# An antibody Fv against a neomenthol dehydrogenase-like protein

Our starting design is an antibody Fv that sits across helices, strands and loops of a (+)-neomenthol dehydrogenase-like protein from rosids. Every structure and binding effect we discuss is computed rather than measured.

The target: MGETAKRYAVVTGANKGIGFEIVKQLASAGIKVVLTARDEKRGLHALQTLKTYGLSDFVAFHQLDVADDASVASLADFVKSQFGKLDILV

The starting design: VH: EVQLLESGGGLVQPGGSLRLSCAASGFTFSKYAMSWVRQAPGKGLEWVSSIRGGGDGTYYADSVKGRFTISRDNSKNTLYLQMNSLRAEDTAVYYCARLVLSQFASSDAEHVWGQGTTVTVSS VL: QAVLTQPASLSASPGASASLTCTLRSGISVSYRHIYWYQQKPGSPPQYLLRYYSDSYKQQGSGVPSRFSGSKDASANAGILLISGLQSEDEADYYCMILHGGGVVFGGGTKLTVL

Here is the predicted structure of the unmutated complex.
Amino acid sequence: MGETAKRYAVVTGANKGIGFEIVKQLASAGIKVVLTARDEKRGLHALQTLKTYGLSDFVAFHQLDVADDASVASLADFVKSQFGKLDILV
Amino acid sequence: EVQLLESGGGLVQPGGSLRLSCAASGFTFSKYAMSWVRQAPGKGLEWVSSIRGGGDGTYYADSVKGRFTISRDNSKNTLYLQMNSLRAEDTAVYYCARLVLSQFASSDAEHVWGQGTTVTVSS
Amino acid sequence: QAVLTQPASLSASPGASASLTCTLRSGISVSYRHIYWYQQKPGSPPQYLLRYYSDSYKQQGSGVPSRFSGSKDASANAGILLISGLQSEDEADYYCMILHGGGVVFGGGTKLTVL
């Protein structure tokens, strides 16, 4: 059982506020979402919160600092290995 | 208990073909990506190919692209590797593996390896 | 240049600690990725040990003794497998692995000898 529809999203600044709510709504709709945040601890906390809503199959965390080329490159590798291509919505 | 059992290895001449099979049991096969990893005699591990649980996402090492095809039959809990245009450098033990690389699946699932099947490509 | 570099061999005494390094190629940062570790004994398939991203984001393999642990040395751009309290059964080949370039990459492996 894998994805038959390849819908996915990457949400920046998603550990709180509007970004977090976007992740929750997309994951609840069955879209695979990469929750990103600059701060690893805050991002992992947000991920844990989403797991308590039963969304663990649809949410993953990856750190992102858009000013850090290594962070951006690592996210690109992660997305490529999880989805086979880059589709970035935010 | 999760088990993976490879078969189909053997001796083949350069340019020949082989089809490897891996019988899976003890888990919901269709939920997991599966991989082939090979190890040449006296050498390290080399990733060959992976396939997503539903069969639509396939991934190949550059060294095998265009020659090898990974597939699965979820109704038979079986993973396959079709190897064409075999070369001497393809000689190795081929492992079937459930490598848990998705951060979207349950993180508690274990990585599991089969015992391997030997492929020898020699004149 | 190899994506992952591991020393070919390492020796340590029973009861000591061994620190096995897995250095990533320049331009690929260890800081933002999971490092996976596997053990392989002669004649056997590899066995999963652990994965390490950070102390807050890691996973120990089932049944893997706590004397096996992961860490990173950011200044050396390396993942590290630490084995403390070495026992004779720890003599094995050890491989690191990362996801990179849309695929899976293994290091060349380190043969650990316990003398």

Numbering is sequential along each chain. Antibody residues carry a heavy-chain or light-chain label, and all others belong to the target.

From CDR-H3, heavy-chain Phe104 nestles into a patch that includes Val33, Phe58, Val59, Ala60 and Phe83, while the nearby antibody backbone hydrogen-bonds to Gln82. CDR-L1 and CDR-L3 converge on the helix bearing Asp77, and CDR-L2 meets another helix at Glu40 and Leu44. We compare each mutant with the best design so far, the template.

## Mutant 1

We begin with light-chain R33K in CDR-L1, where arginine forms a salt bridge with Asp77. The variant shows essentially unchanged predicted binding, so the template stays. Two hydrogen bonds disappear elsewhere, but lysine keeps the bridge, suggesting that either positive side chain serves.

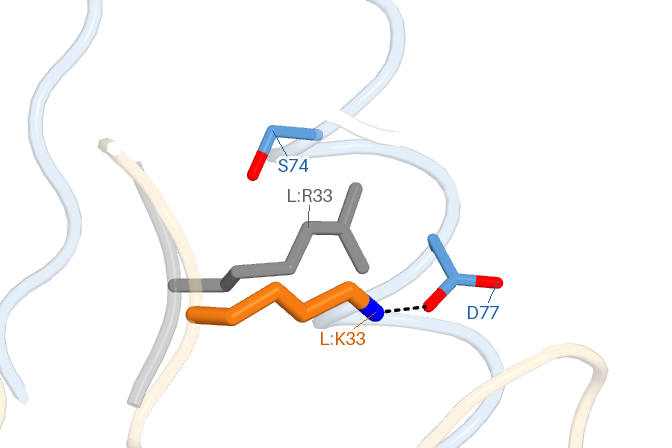
Light-chain R33K near Ser74 and Asp77, with the old side chain gray, the new one orange and target residues blue. In every panel, a dashed line is a polar contact in that particular model; the text goes by what most predictions agree on, which may be fewer bonds.

## Mutant 2

Next come heavy-chain G53L+F104Y and light-chain Y32Q+R33S. The glycine grazes Gly2, the phenylalanine fills its patch, the tyrosine lies against Gln63, Ala70, Ser71 and Ser74, and the arginine pairs with Asp77. The predicted grip loosens sharply, and no reliable pose emerges. Disturbing three contact points together is probably too much.

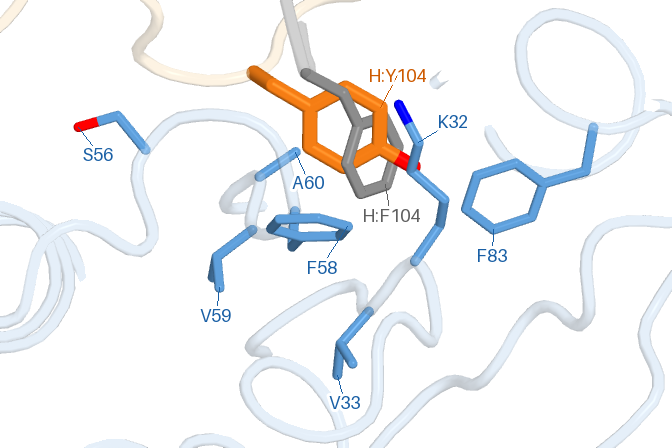
Heavy-chain F104Y among Val33, Phe58, Val59, Ala60 and Phe83.

## Mutant 3

Heavy-chain R52H replaces a CDR-H2 arginine that leans on Phe83 and hydrogen-bonds to its backbone. Against the template, predicted binding is about equivalent, and we leave the mutation behind. Histidine touches Met1, Gly2, Thr4 and Phe83, perhaps offsetting the lost bond.

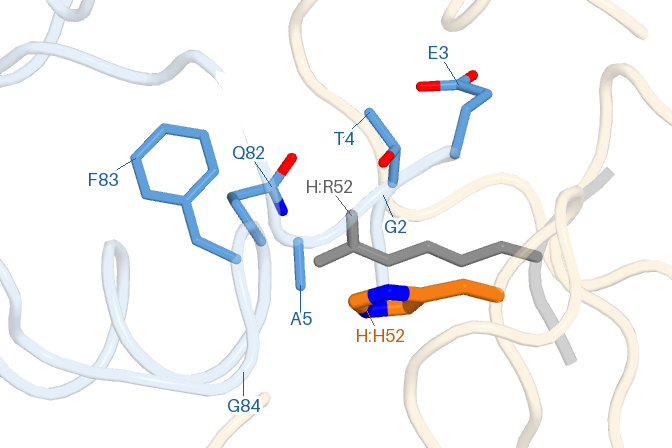
Heavy-chain R52H near Gly2, Thr4 and Phe83.

## Mutant 4

Heavy-chain S30F enlarges a CDR-H1 serine with no lasting target contact. The computed consequence for complex formation is negligible, so the template stands. Phenylalanine finds no steady partner either, which likely explains why.

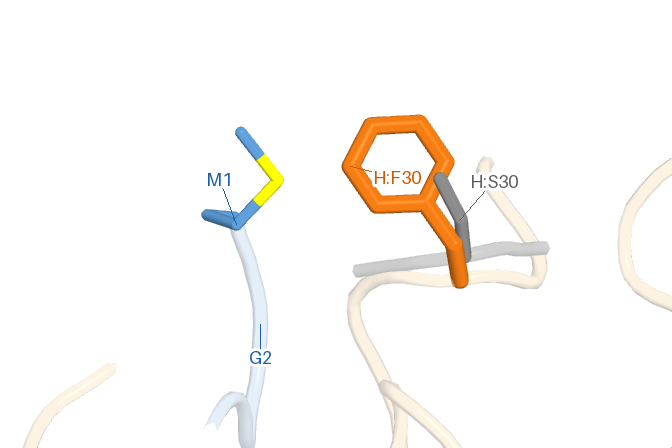
Heavy-chain S30F with Met1 and Gly2.

## Mutant 5

Now take heavy-chain G53R+G57A+F104H and light-chain Y32I. Both CDR-H2 glycines make little or no contact, while the two aromatics cover the Phe58 patch and the Ser74 region. This variant shows greatly reduced predicted binding, with no convincing placement. Losing both large rings is a plausible cause, though neither change is isolated.

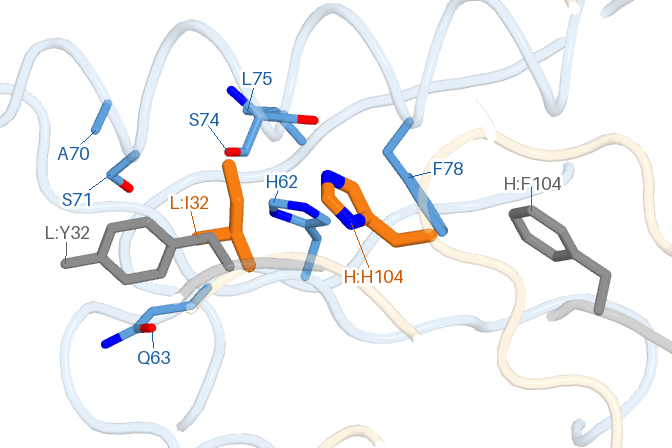
Heavy-chain F104H and light-chain Y32I, laid onto the template's pose, near His62, Gln63, Ser74 and Phe78.

## Mutant 6

Here we have heavy-chain Q103L and light-chain S29N+R33K+G102R. The CDR-H3 glutamine rests on Phe78, the serine brushes Ala70 and Ser74, the arginine pairs with Asp77, and the CDR-L3 glycine skims Lys80 and Ser81. The modelled grip tightens, and this becomes our template.

Leucine keeps the backbone bond to Gln82 and offers Phe78 a nonpolar partner. Lysine holds the salt bridge, and the new arginine lies along Lys80 and Gly84. Better packing may outweigh the light-chain contacts lost elsewhere.

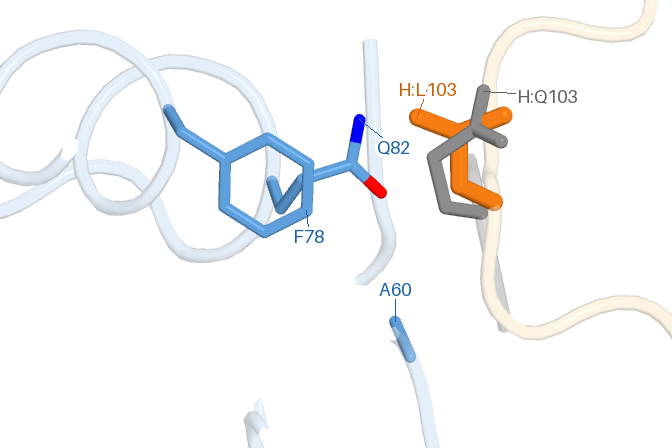
Heavy-chain Q103L beside Ala60, Phe78 and Gln82.

## Mutant 7

Consider heavy-chain L101V+F104T and light-chain G101H+R102E. The leucine and glycine make backbone bonds to Gln82 and Asp77 respectively, the phenylalanine occupies its patch, and the arginine contacts Lys80 and Gly84. Versus the template, predicted binding is weaker.

Both backbone bonds survive, but threonine reaches only Asp57, and glutamate only Lys80. Emptying the hydrophobic patch seems the likeliest cost.

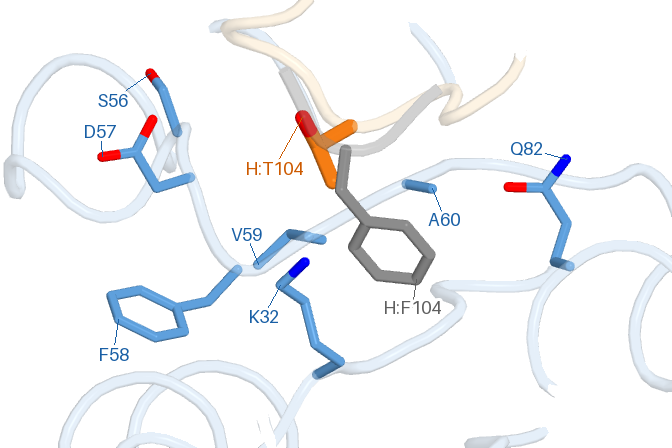
Heavy-chain F104T near Asp57, Phe58, Val59 and Ala60.

## Mutant 8

Heavy-chain R52N+A105L+E110Q and light-chain G103T alter the periphery. The arginine now only skirts Gln82 through Gly84, the alanine grazes Ser56 and Asp57, and the other two lack steady contacts. For complex formation, the prediction is a gain, and all four carry forward.

Asparagine settles against Thr4, threonine brushes Met1, and the unchanged heavy-chain Ser102 picks up Gly2 and a hydrogen bond to Glu3. Engaging the target's N-terminus may more than repay the light-chain bonds lost to Asp68 and Glu40.

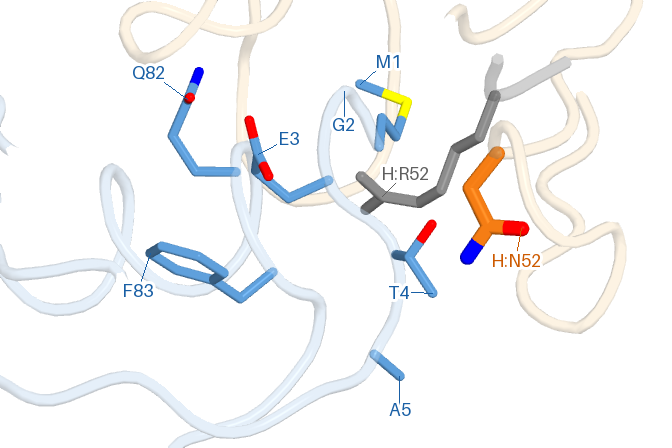
Heavy-chain R52N near Met1, Gly2, Glu3, Thr4 and Phe83.

## Mutant 9

We turn to heavy-chain L105N and light-chain K33Y+Y57S+L99S. The leucines touch Asp57 faintly and Ser81 closely, the lysine pairs with Asp77, and the CDR-L2 tyrosine covers Leu44, Leu47 and Phe61. The variant shows much poorer predicted binding and has no dependable pose. Removing both a salt bridge and hydrophobic cover could account for that.

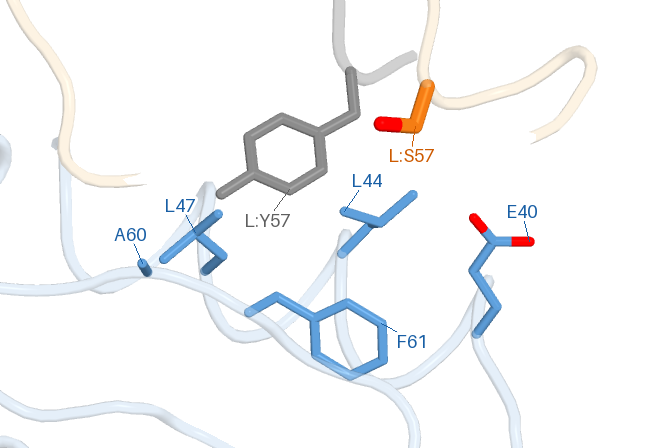
Light-chain Y57S beside Leu44, Leu47 and Phe61.

## Mutant 10

In heavy-chain S102Q+L105N and light-chain Y53R+T103S, the outgoing serine hydrogen-bonds to Glu3, and the tyrosine both bonds to and rests on Glu40. The leucine and threonine make only glancing contacts. The computed grip loosens greatly.

Arginine forms a salt bridge with Glu40, but glutamine scarcely reaches Glu3, and heavy-chain Asn52 leaves Thr4. A new charge pair apparently cannot cover the losses.

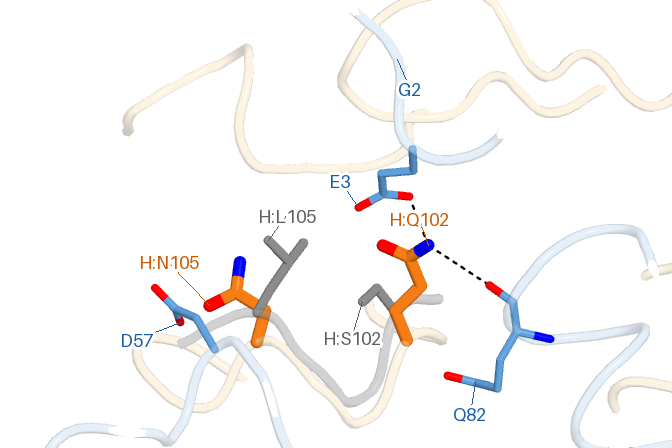
Heavy-chain S102Q+L105N with Gly2, Glu3, Asp57 and Gln82.

## Mutant 11

Light-chain T103N changes only the CDR-L3 threonine that brushes Met1. Compared with the template, binding is predicted to be weaker. Asparagine makes no steady contact, and heavy-chain Ser102 loses Gly2 and Glu3. The substitution may unsettle the target's N-terminus, with effects that reach the other antibody chain.

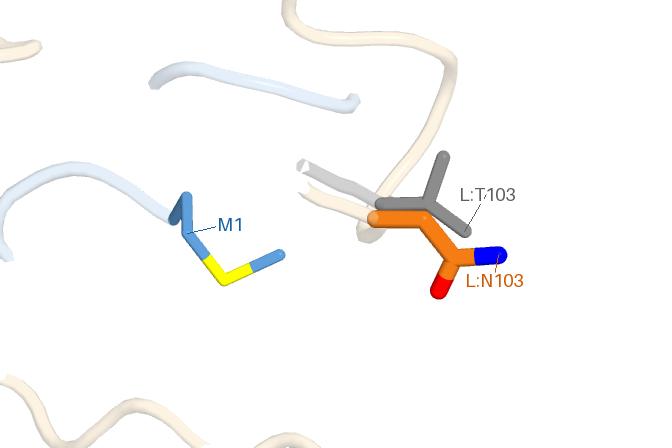
Light-chain T103N with Met1.

## Mutant 12

Now we combine heavy-chain D56S+L103Y with light-chain G101N+T103R. The aspartate and threonine graze the target's N-terminus, the leucine rests on Phe78 and Gln82, and the glycine's backbone bonds to Asp77. The predicted consequence is a large loss in complex formation, with no trustworthy pose. Three larger side chains may crowd the interface.

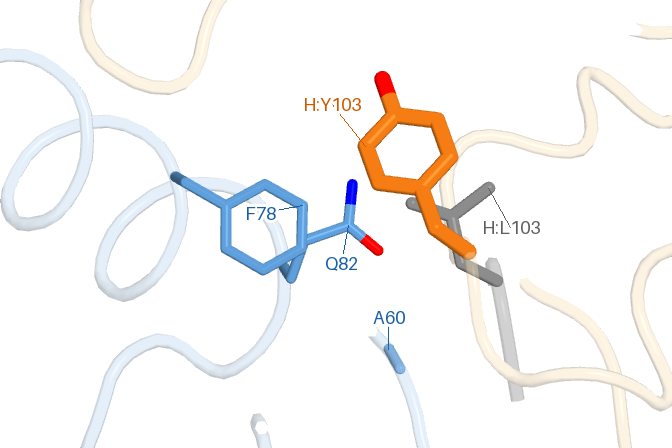
Heavy-chain L103Y near Ala60, Phe78 and Gln82.

## Mutant 13

Light-chain S54A removes the hydroxyl from a CDR-L2 serine that now only skims Glu40 and Leu44. The variant shows improved predicted binding and becomes the template. Alanine merely grazes Leu44, so the contacts do not explain the gain. Possibly an unpaired hydroxyl is unwelcome beside that leucine.

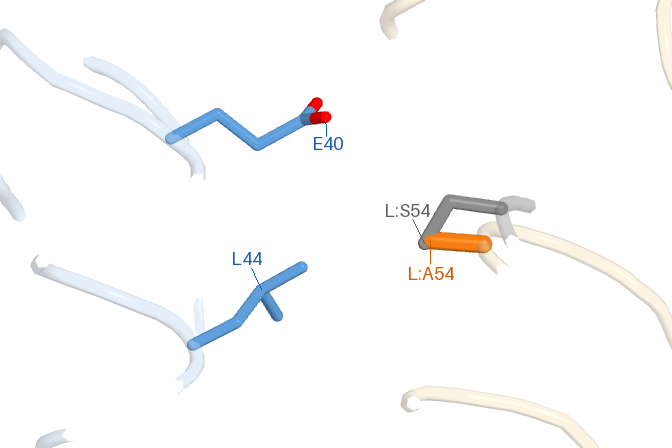
Light-chain S54A beside Glu40 and Leu44.

## Mutant 14

Light-chain G101R replaces the CDR-L3 glycine whose backbone now bonds to both Asp77 and Ser81. The predicted grip slackens dramatically. The pose shifts, and arginine has no steady target contact. Glycine probably allows a close approach to this helix that a long side chain obstructs, although histidine does keep the Asp77 bond in mutant 7.

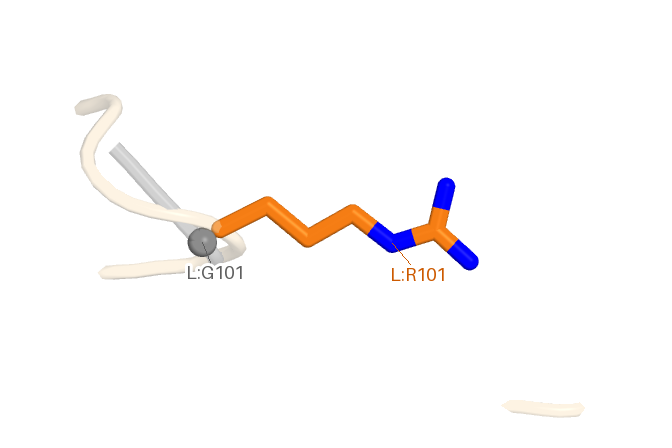
Light-chain G101R, with the template laid onto the mutant's pose and no target residues drawn.

## Mutant 15

Next are heavy-chain A33R+N52H and light-chain Y57V+G101S. The alanine and asparagine meet the target's N-terminus, the tyrosine covers Leu44 and Leu47 and bonds to the Phe61 backbone, and the glycine holds Asp77 and Ser81. Against the template, predicted binding is far weaker, and no clear pose appears. Valine lacks tyrosine's reach and hydroxyl, but the other mutations may share the blame.

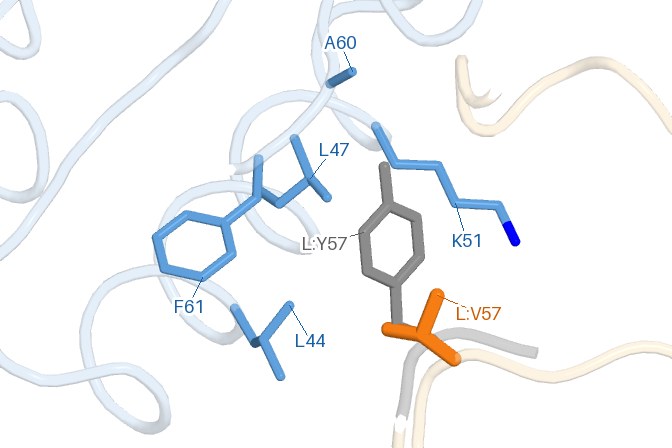
Light-chain Y57V near Leu44, Leu47, Lys51 and Phe61.

## Mutant 16

Light-chain Y53L swaps the CDR-L2 tyrosine that hydrogen-bonds to Glu40 and lies against it and Leu44. The computed effect on complex formation is a severe loss, leaving the pose uncertain. This site seems to want a ring and a polar tip together, which neither leucine nor the earlier arginine supplies.

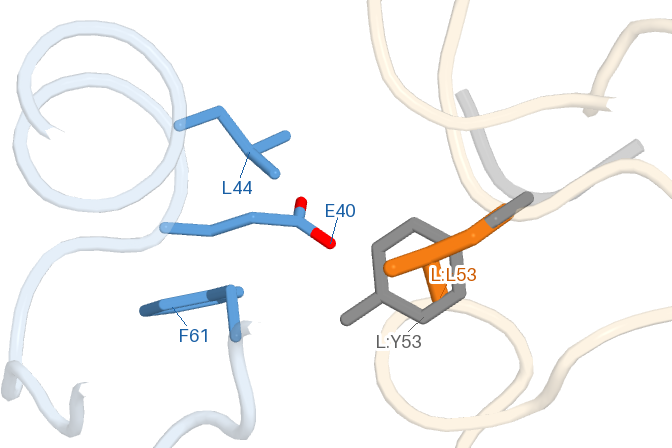
Light-chain Y53L beside Glu40, Leu44 and Phe61.

## Mutant 17

Heavy-chain N52R+L103Q and light-chain N29S+T103G restore four starting residues. The outgoing heavy-chain pair contacts Thr4, Phe78 and Gln82, while the light-chain pair touches little. The variant shows reduced predicted binding, so the template stays.

Arginine bonds to the backbone of Gln82 and Phe83, and glutamine keeps leucine's contacts, but light-chain bonds to Glu40 and Ser81 vanish. Those losses, or a more polar neighbor for Phe78, may explain the decline.

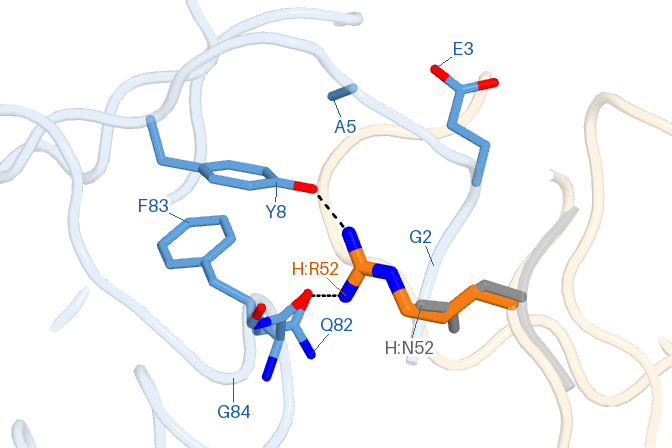
Heavy-chain N52R near Gly2, Glu3, Gln82 and Phe83.

## What this target wants

The best design is mutant 13, predicted to bind far better than the start. It carries heavy-chain R52N+Q103L+A105L+E110Q and light-chain S29N+R33K+S54A+G102R+G103T.

Its sequence: VH: EVQLLESGGGLVQPGGSLRLSCAASGFTFSKYAMSWVRQAPGKGLEWVSSINGGGDGTYYADSVKGRFTISRDNSKNTLYLQMNSLRAEDTAVYYCARLVLSLFLSSDAQHVWGQGTTVTVSS VL: QAVLTQPASLSASPGASASLTCTLRSGINVSYKHIYWYQQKPGSPPQYLLRYYADSYKQQGSGVPSRFSGSKDASANAGILLISGLQSEDEADYYCMILHGRTVVFGGGTKLTVL

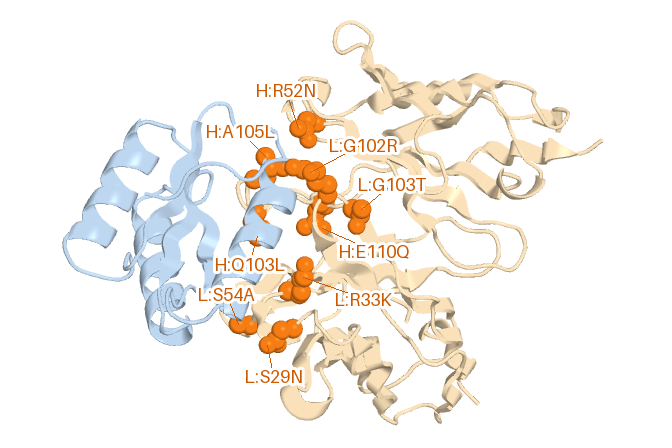
The final complex, with the target pale blue, the binder pale orange and side chains that differ from the start as orange spheres.

The predictions favor aromatic anchors: heavy-chain Phe104 in the Phe58 patch, light-chain Tyr32 by His62 and Gln63, light-chain Tyr53 at Glu40, and light-chain Tyr57 over Leu44, Leu47 and Phe61. Of these, only light-chain Tyr53 is tested alone.

Along the Asp77 helix, they favor a positive charge at light-chain position 33 and glycine at light-chain position 101. Heavy-chain Leu103 and light-chain Arg102 add packing there, though their support comes from combined mutations. At the edges, the preference is for a small, nonpolar light-chain Ala54, and for light-chain Thr103 with heavy-chain Asn52 and heavy-chain Ser102 around the target's N-terminus.

What the predictions discourage is trimming the aromatic anchors, adding bulk where the antibody backbone meets the helix, and giving up those N-terminal contacts.